Client: The target is a bacterial carboxymuconolactone decarboxylase-like domain-containing protein.

Target sequence: MRLPIVSPDALSDEQKPLYADMKQGIQASFKGFINIRDDGALLGPWNPWLREPKFGKPVWELVKAMVDKPSLPPTVREVAILVTGAHFRSAYELYAHVLVAEQRGLSDEKLATIVAGQRPADLTRQEAVAYDFASALVNGGVLPELTYKAAVAQFGAHGAAELSYLIGVYCMVSVTLNTFDVPVPD

Starting minibinder: MSERERRRKAIRELVILVIDFYDNGDPDDRPLLPEIVLAFFKNRNDPEFLSKLRRIVESIKRR

In silico complex, binder last:
Amino acid sequence: MRLPIVSPDALSDEQKPLYADMKQGIQASFKGFINIRDDGALLGPWNPWLREPKFGKPVWELVKAMVDKPSLPPTVREVAILVTGAHFRSAYELYAHVLVAEQRGLSDEKLATIVAGQRPADLTRQEAVAYDFASALVNGGVLPELTYKAAVAQFGAHGAAELSYLIGVYCMVSVTLNTFDVPVPD
Amino acid sequence: MSERERRRKAIRELVILVIDFYDNGDPDDRPLLPEIVLAFFKNRNDPEFLSKLRRIVESIKRR
Repeated sequence: MRLPIVSPDALSDEQKPLYADMKQGIQASFKGFINIRDDGALLGPWNPWLREPKFGKPVWELVKAMVDKPSLPPTVREVAILVTGAHFRSAYELYAHVLVAEQRGLSDEKLATIVAGQRPADLTRQEAVAYDFASALVNGGVLPELTYKAAVAQFGAHGAAELSYLIGVYCMVSVTLNTFDVPVPD
Repeated sequence: MSERERRRKAIRELVILVIDFYDNGDPDDRPLLPEIVLAFFKNRNDPEFLSKLRRIVESIKRR
């Protein structure tokens, strides 16, 4: 493990407010996977953010905005996140969001196919649009016109923008997790 | 061990397997991955089956 986990007993004064804010937000909005150790230490991407509050605090504020009253349906969000995590082969992100997506009702077949980096045959119309949107963007270049129009048709201009920010956030999370080889907890 | 703990542990093993398959496996074997992952999901509460599945996957990688 490249980045030691910050013990709650070793927090600097600069880290304390971010630690408290993240712990509260994790407990409120990130359920169903291991993200806080028994001693209260934060795991996953929260540890790198905590170690660098100058950068971690703004990132965490964006994450909070993403989970606050999202306009996108839950399975649509998880499809986009899983496509992103599978593209980057980001271990903690895949671990967390397979568990979340299962709870949100994505079938085993959909989950297996997305995790394997492929497109499921049985996506709903909205899930398929999210898949194609995320897949195109993670591979780079301008989003194809038909993909953009489909997203606006399904989610409106607001929802298409929300989807773009969601994917961007999870690209950043994936890069952070991969930079530090953040482990999946036992 | 609770069903929830078994599920989390199984998903952990799956993620490690998928990443290892991409990083260290033969790209020509990637079309097998959806079926392998699906078998894992369908049997996530059966440790004996998962142990056999892991052995099969390791055998494929050694070819």

Consultant: Every structure and binding effect here is a presumably reasonable computed guess, not a measurement.

Client: What happens with valine in place of Ile11 and leucine in place of Val37 in the binder?

Consultant: Predicted affinity increases, and this variant becomes the parent. Val11 keeps isoleucine's contacts with target Tyr95, Val98 and Leu99. Leu37 reaches beyond target Ala112 to Val115 and Ala116. That extra nonpolar packing may help, though neither swap is isolated.

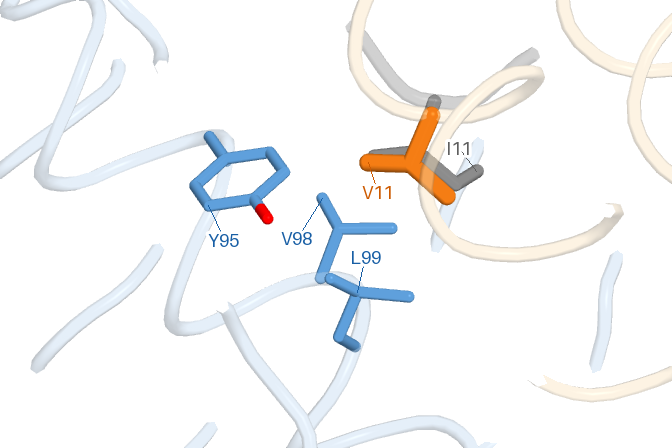
Valine in place of Ile11, with the old side chain gray, the new orange, and target Tyr95, Val98 and Leu99 blue. Only one of the repeated predictions is pictured each time, with dashes for its possible hydrogen bonds; the text goes by what most predictions agree on, which may be fewer bonds.

Client: And lysine in place of Arg7, with tryptophan in place of Tyr22?

Consultant: The predicted effect is neutral, so the parent stays. Lys7 gains a salt bridge to target Glu102. Trp22 still lies against target Arg89 but loses tyrosine's hydrogen bond to the target's Ala116 backbone.

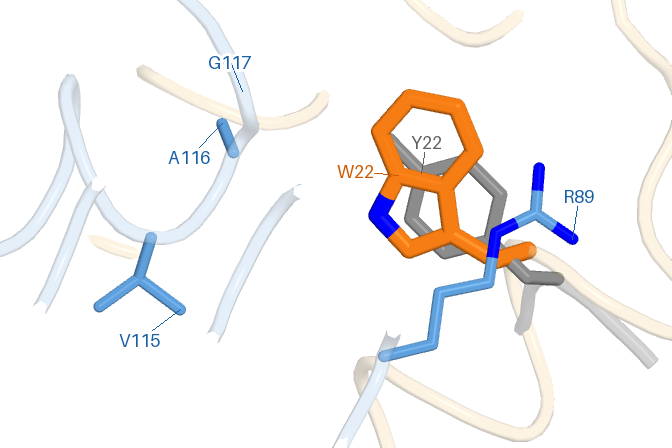
Tryptophan in place of Tyr22, near target Arg89, Val115, Ala116 and Gly117.

Client: What about lysine in place of Arg7 alone?

Consultant: Again the calculation shows no real change, and the swap is dropped. Lysine keeps arginine's contact with target Leu99 and also touches Glu102. Either long, positive side chain seems to serve.

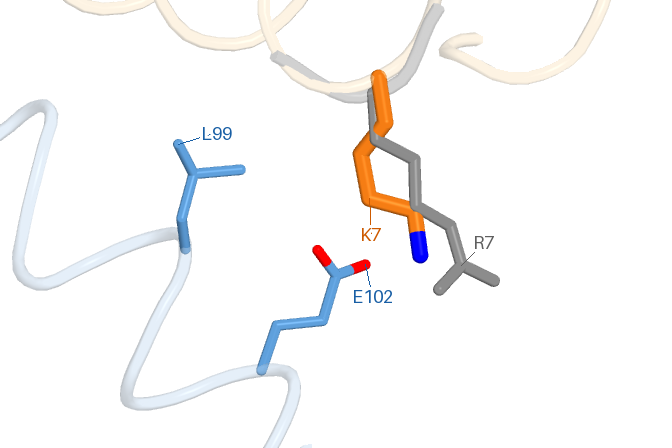
Lysine in place of Arg7, beside target Leu99 and Glu102.

Client: Serine in place of Leu37, and leucine in place of Phe41?

Consultant: Predicted affinity holds level, leaving the parent unchanged. Small, polar Ser37 gives up target Val115 and Ala116, and Leu41 gives up target Val98. New salt bridges elsewhere, or one swap offsetting the other, might account for the tie.

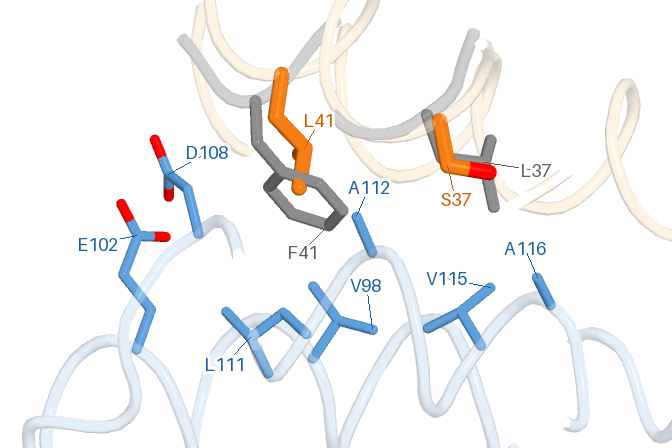
Serine in place of Leu37 and leucine in place of Phe41, with target Val98, Ala112, Val115 and Ala116.

Client: How does asparagine in place of Arg8 fare?

Consultant: It is neither favored nor disfavored by the calculation, and is not kept. Arginine rests against target Phe33, Ile34 and Leu99, while the shorter asparagine hydrogen-bonds to target Tyr95 instead. The position apparently needs no positive charge.

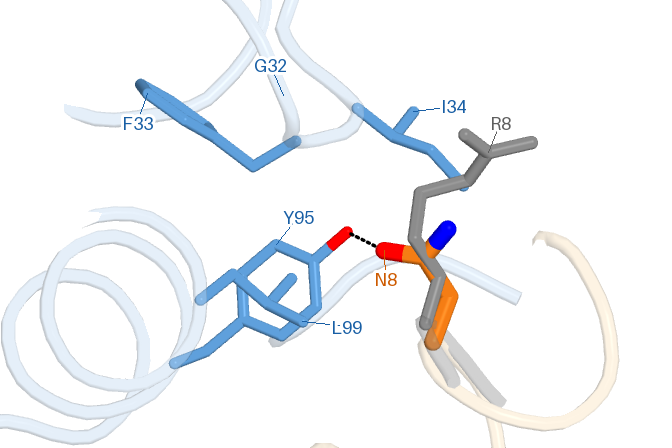
Asparagine in place of Arg8, near target Phe33, Ile34, Tyr95 and Leu99.

Client: Phenylalanine in place of both Val11 and Val18?

Consultant: That variant is predicted to bind far more weakly, so both valines stay. Phe11 loses target Tyr95 and touches Glu102, while Phe18 extends beyond target Val115 to Arg89 and Leu94. Binder Arg8 and Tyr22 lose contacts too, suggesting that one or both rings crowd the helix out of position.

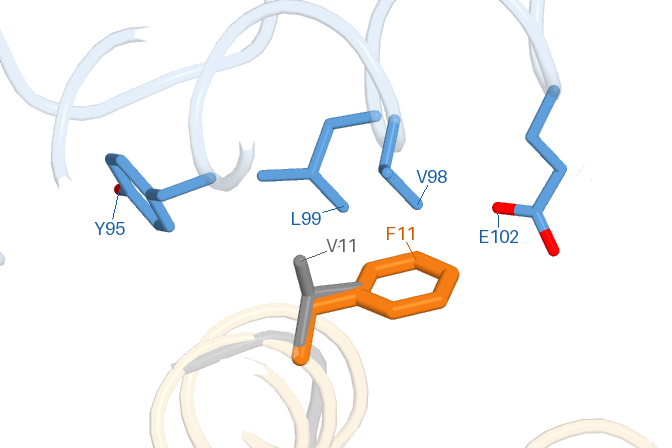
Phenylalanine in place of Val11, with target Tyr95, Val98, Leu99 and Glu102.

Client: And leucine in place of Phe41 by itself?

Consultant: The predicted effect is positive, giving a new parent. Leucine keeps target Asp108 and Ala112 but leaves Val98 and Leu111, so the contacts don't explain the gain. It does suggest that Ser37 cancelled this benefit earlier.

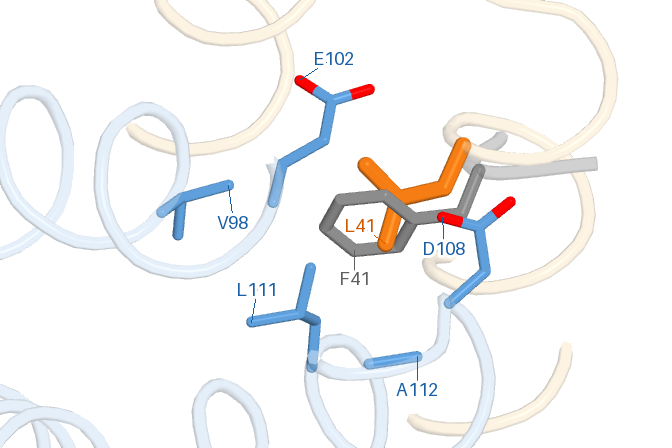
Leucine in place of Phe41, near target Val98, Asp108, Leu111 and Ala112.

Client: What of methionine in place of Arg8, isoleucine in place of Val15 and phenylalanine in place of Leu37?

Consultant: Predicted affinity is about the same, and none is kept. Each retains its predecessor's target partners: Phe33, Ile34 and Leu99 for Met8; Ala91, Leu94 and Tyr95 for Ile15; Ala112, Val115 and Ala116 for Phe37. These nonpolar patches seem to accept some variation in shape.

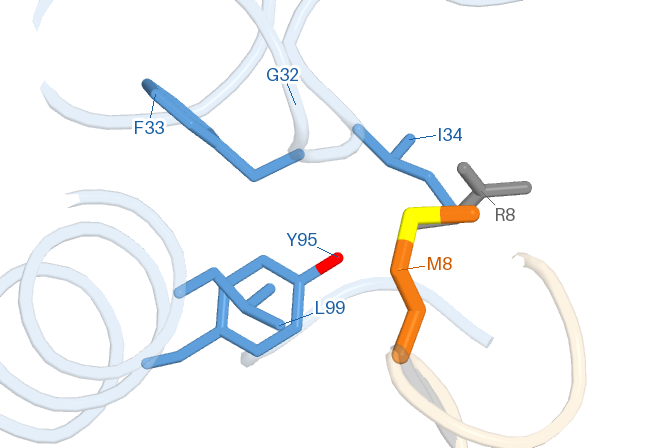
Methionine in place of Arg8, beside target Phe33, Ile34 and Leu99.

Client: Tryptophan in place of Val15, with tyrosine in place of Leu38?

Consultant: The pair is strongly disfavored by the calculation and discarded. No reliable bound arrangement emerges, so the new contacts are unknown. Val15 nestles among target Ala91, Leu94 and Tyr95, where tryptophan may not fit, but replacing Leu38 beside target Asp108 and Glu109 could also matter.

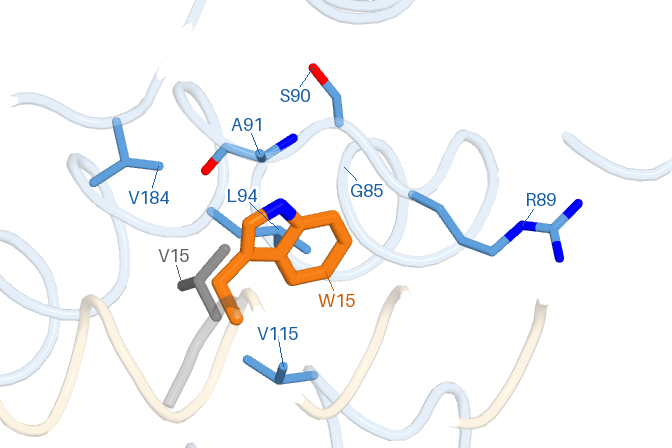
Tryptophan in place of Val15, near target Arg89, Ala91 and Leu94.

Client: Tryptophan in place of Arg12, and aspartate in place of Pro34?

Consultant: Predicted affinity decreases sharply, with the binder's placement uncertain, so the parent stands. Tryptophan cannot reproduce arginine's hydrogen bonding to the target's backbone at Val184 and Pro185. Aspartate brings charge where proline lay against target Ala116 and Gln118. Either could be responsible.

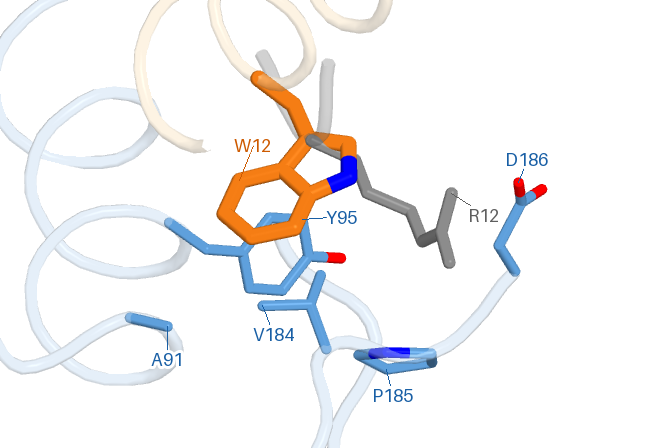
Tryptophan in place of Arg12, near target Val184, Pro185 and Asp186.

Client: What about tryptophan in place of Arg30?

Consultant: The predicted effect is negligible, and it is not adopted. Arginine only grazes target Gln118, and tryptophan merely brushes Gln118 and Arg89, so the ring probably finds little surface to cover.

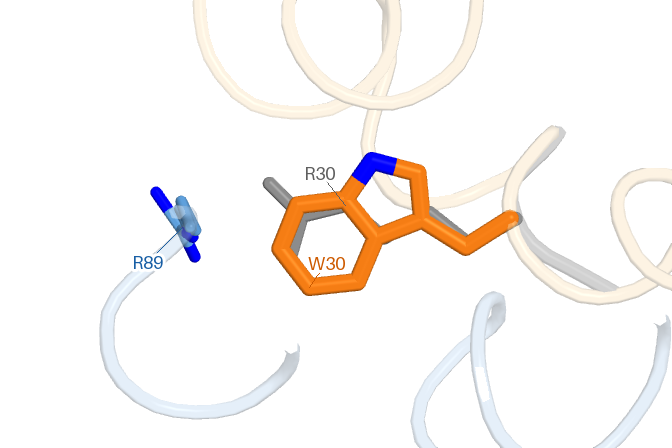
Tryptophan in place of Arg30, with target Arg89.

Client: Arginine in place of Tyr22, plus glutamine in place of Arg30?

Consultant: This variant is predicted to bind more tightly and takes over as parent. Tyrosine hydrogen-bonded to the target's Ala116 backbone; Arg22 bonds to that of Ala86 and lies along Ala116 and Arg89, despite the latter's like charge. Gln30 gains a backbone hydrogen bond with target Gln118. Either new bond may contribute.

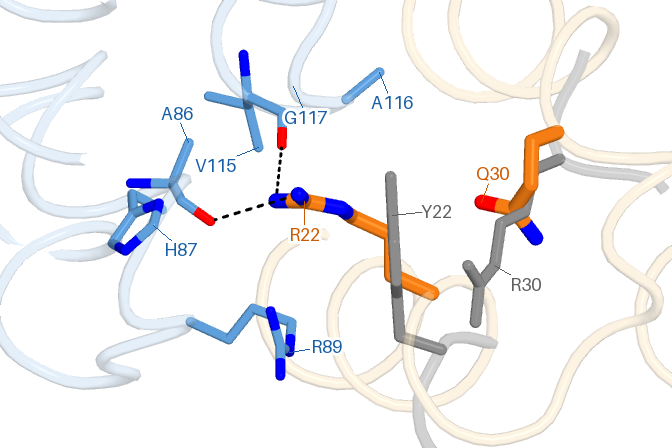
Arginine in place of Tyr22 and glutamine in place of Arg30, with target Ala86, Arg89 and Ala116.

Client: Valine in place of Ile19, and leucine in place of Asp23?

Consultant: The predicted effect is negative, so neither carries forward. The shorter Val19 no longer reaches target Leu94, and Leu23 touches target Arg89 without aspartate's salt bridge. Both losses are plausible causes.

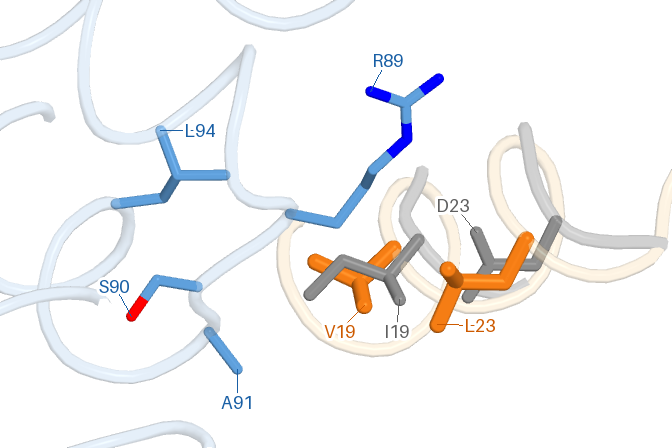
Valine in place of Ile19 and leucine in place of Asp23, with target Arg89, Ala91 and Leu94.

Client: Aspartate in place of Val15, with tyrosine in place of Leu37?

Consultant: Predicted affinity decreases steeply, and the parent remains. Asp15 hydrogen-bonds to the target's Tyr95 backbone but loses Ala91, and burying a charge in this nonpolar patch is probably costly. Tyr37 loses target Ala116 and may share the blame.

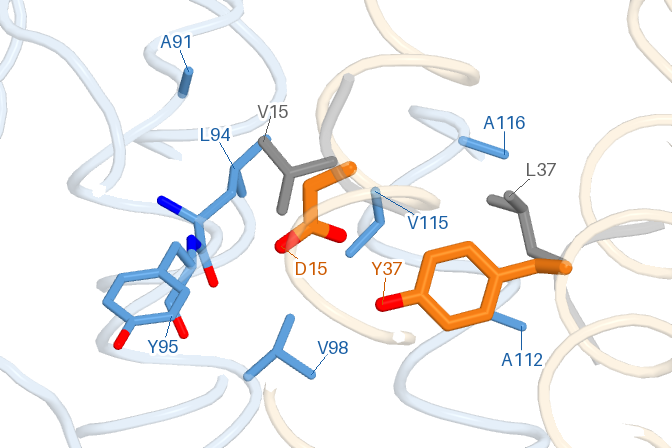
Aspartate in place of Val15 and tyrosine in place of Leu37, with target Ala91, Leu94, Tyr95 and Ala116.

Client: Glutamate in place of Ile19, phenylalanine in place of Leu41 and alanine in place of Lys42?

Consultant: Together they are heavily disfavored by the calculation and set aside. Glu19 abandons isoleucine's packing with target Arg89, Ala91 and Leu94 and sits near the similarly negative target Asp181, a likely penalty. Phe41 regains target Val98 and Leu111 but undoes a favored swap. Ala42 loses only a faint contact with target Asp108.

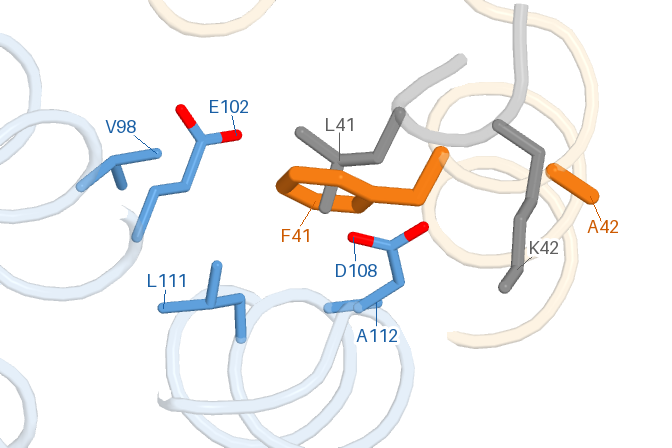
Phenylalanine in place of Leu41 and alanine in place of Lys42, with target Val98, Asp108, Leu111 and Ala112.

Client: Phenylalanine in place of Arg12?

Consultant: It is predicted to bind more weakly, so arginine stays. The ring lies against target Val184, Pro185 and Asp186 but cannot hydrogen-bond to the Val184 backbone. With the tryptophan variant, this suggests that the target's tail prefers a hydrogen-bond donor to an aromatic ring.

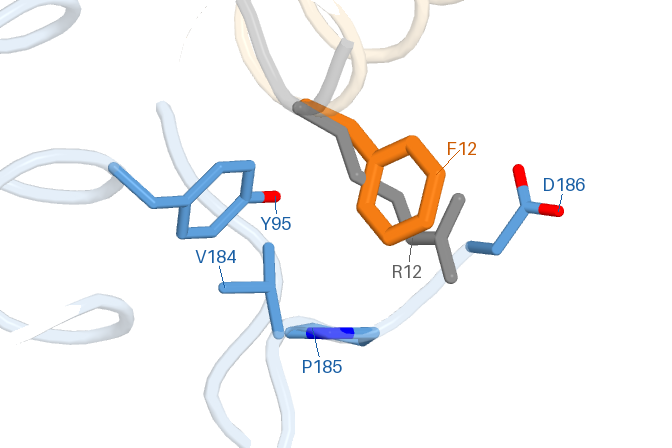
Phenylalanine in place of Arg12, beside target Val184, Pro185 and Asp186.

Client: Phenylalanine in place of Arg8, alanine in place of Val18 and arginine in place of Leu50?

Consultant: Predicted affinity increases, and all three are kept. Phe8 adds target Gly32 to arginine's partners Phe33, Ile34 and Leu99, a surface that may suit a ring. Ala18 largely withdraws from target Val115, and position 50 has no lasting target contact before or after. No swap can claim the gain alone.

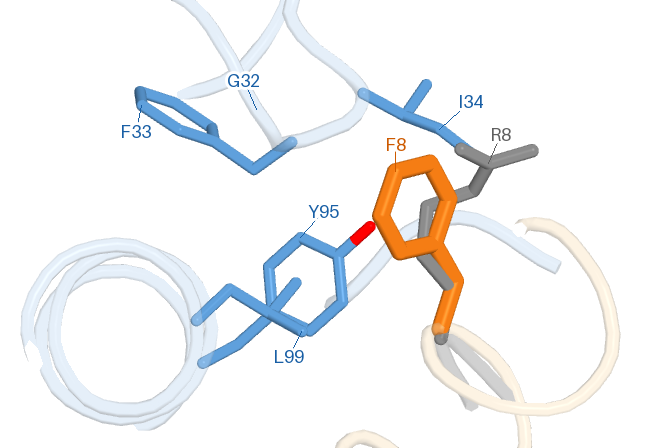
Phenylalanine in place of Arg8, with target Gly32, Phe33, Ile34 and Leu99.

Client: Which design is best overall?

Consultant: That last variant, predicted to bind far more tightly than the start, with a confidently modelled interface. It carries Phe8, Val11, Ala18, Arg22, Gln30, Leu37, Leu41 and Arg50.

Final sequence: MSERERRFKAVRELVILAIDFRDNGDPDDQPLLPEILLAFLKNRNDPEFRSKLRRIVESIKRR

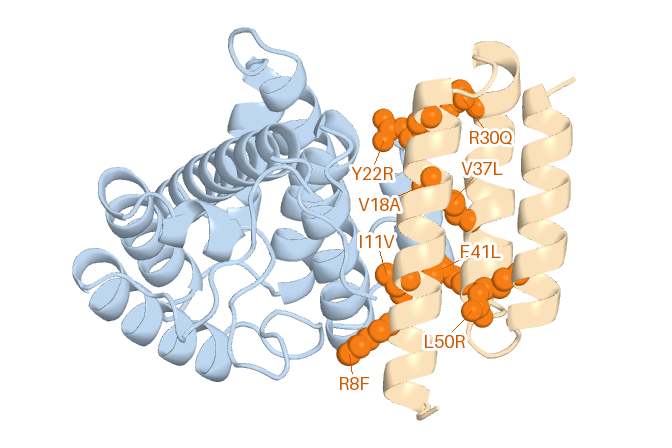
The final complex, target pale blue and binder pale orange, with side chains changed from the start as orange spheres.

Client: So what does this target want from a binder?

Consultant: The predictions favor a core of modest nonpolar side chains: binder Val11, Val15 and Ile19 along target Ala91, Leu94, Tyr95, Val98 and Leu99, with binder Leu37 and Leu41 around target Ala112. Position 8 accepts varied residues, including a ring.

Around that core, they favor binder Arg12 hydrogen-bonding to the target's tail, and the pairing of binder Arg22 and Gln30 near target Ala86 and Gln118. The final model also has salt bridges from binder Asp23 to target Arg89, and from binder Arg7, Lys42 and Arg44 to the target's acidic Glu102, Asp108 and Glu109.

They disfavor phenylalanine at binder positions 12 and 41. Large rings at 11, 15 or 18 and negative charges at 15, 19 or 34 also look best avoided, although those appear only alongside other swaps.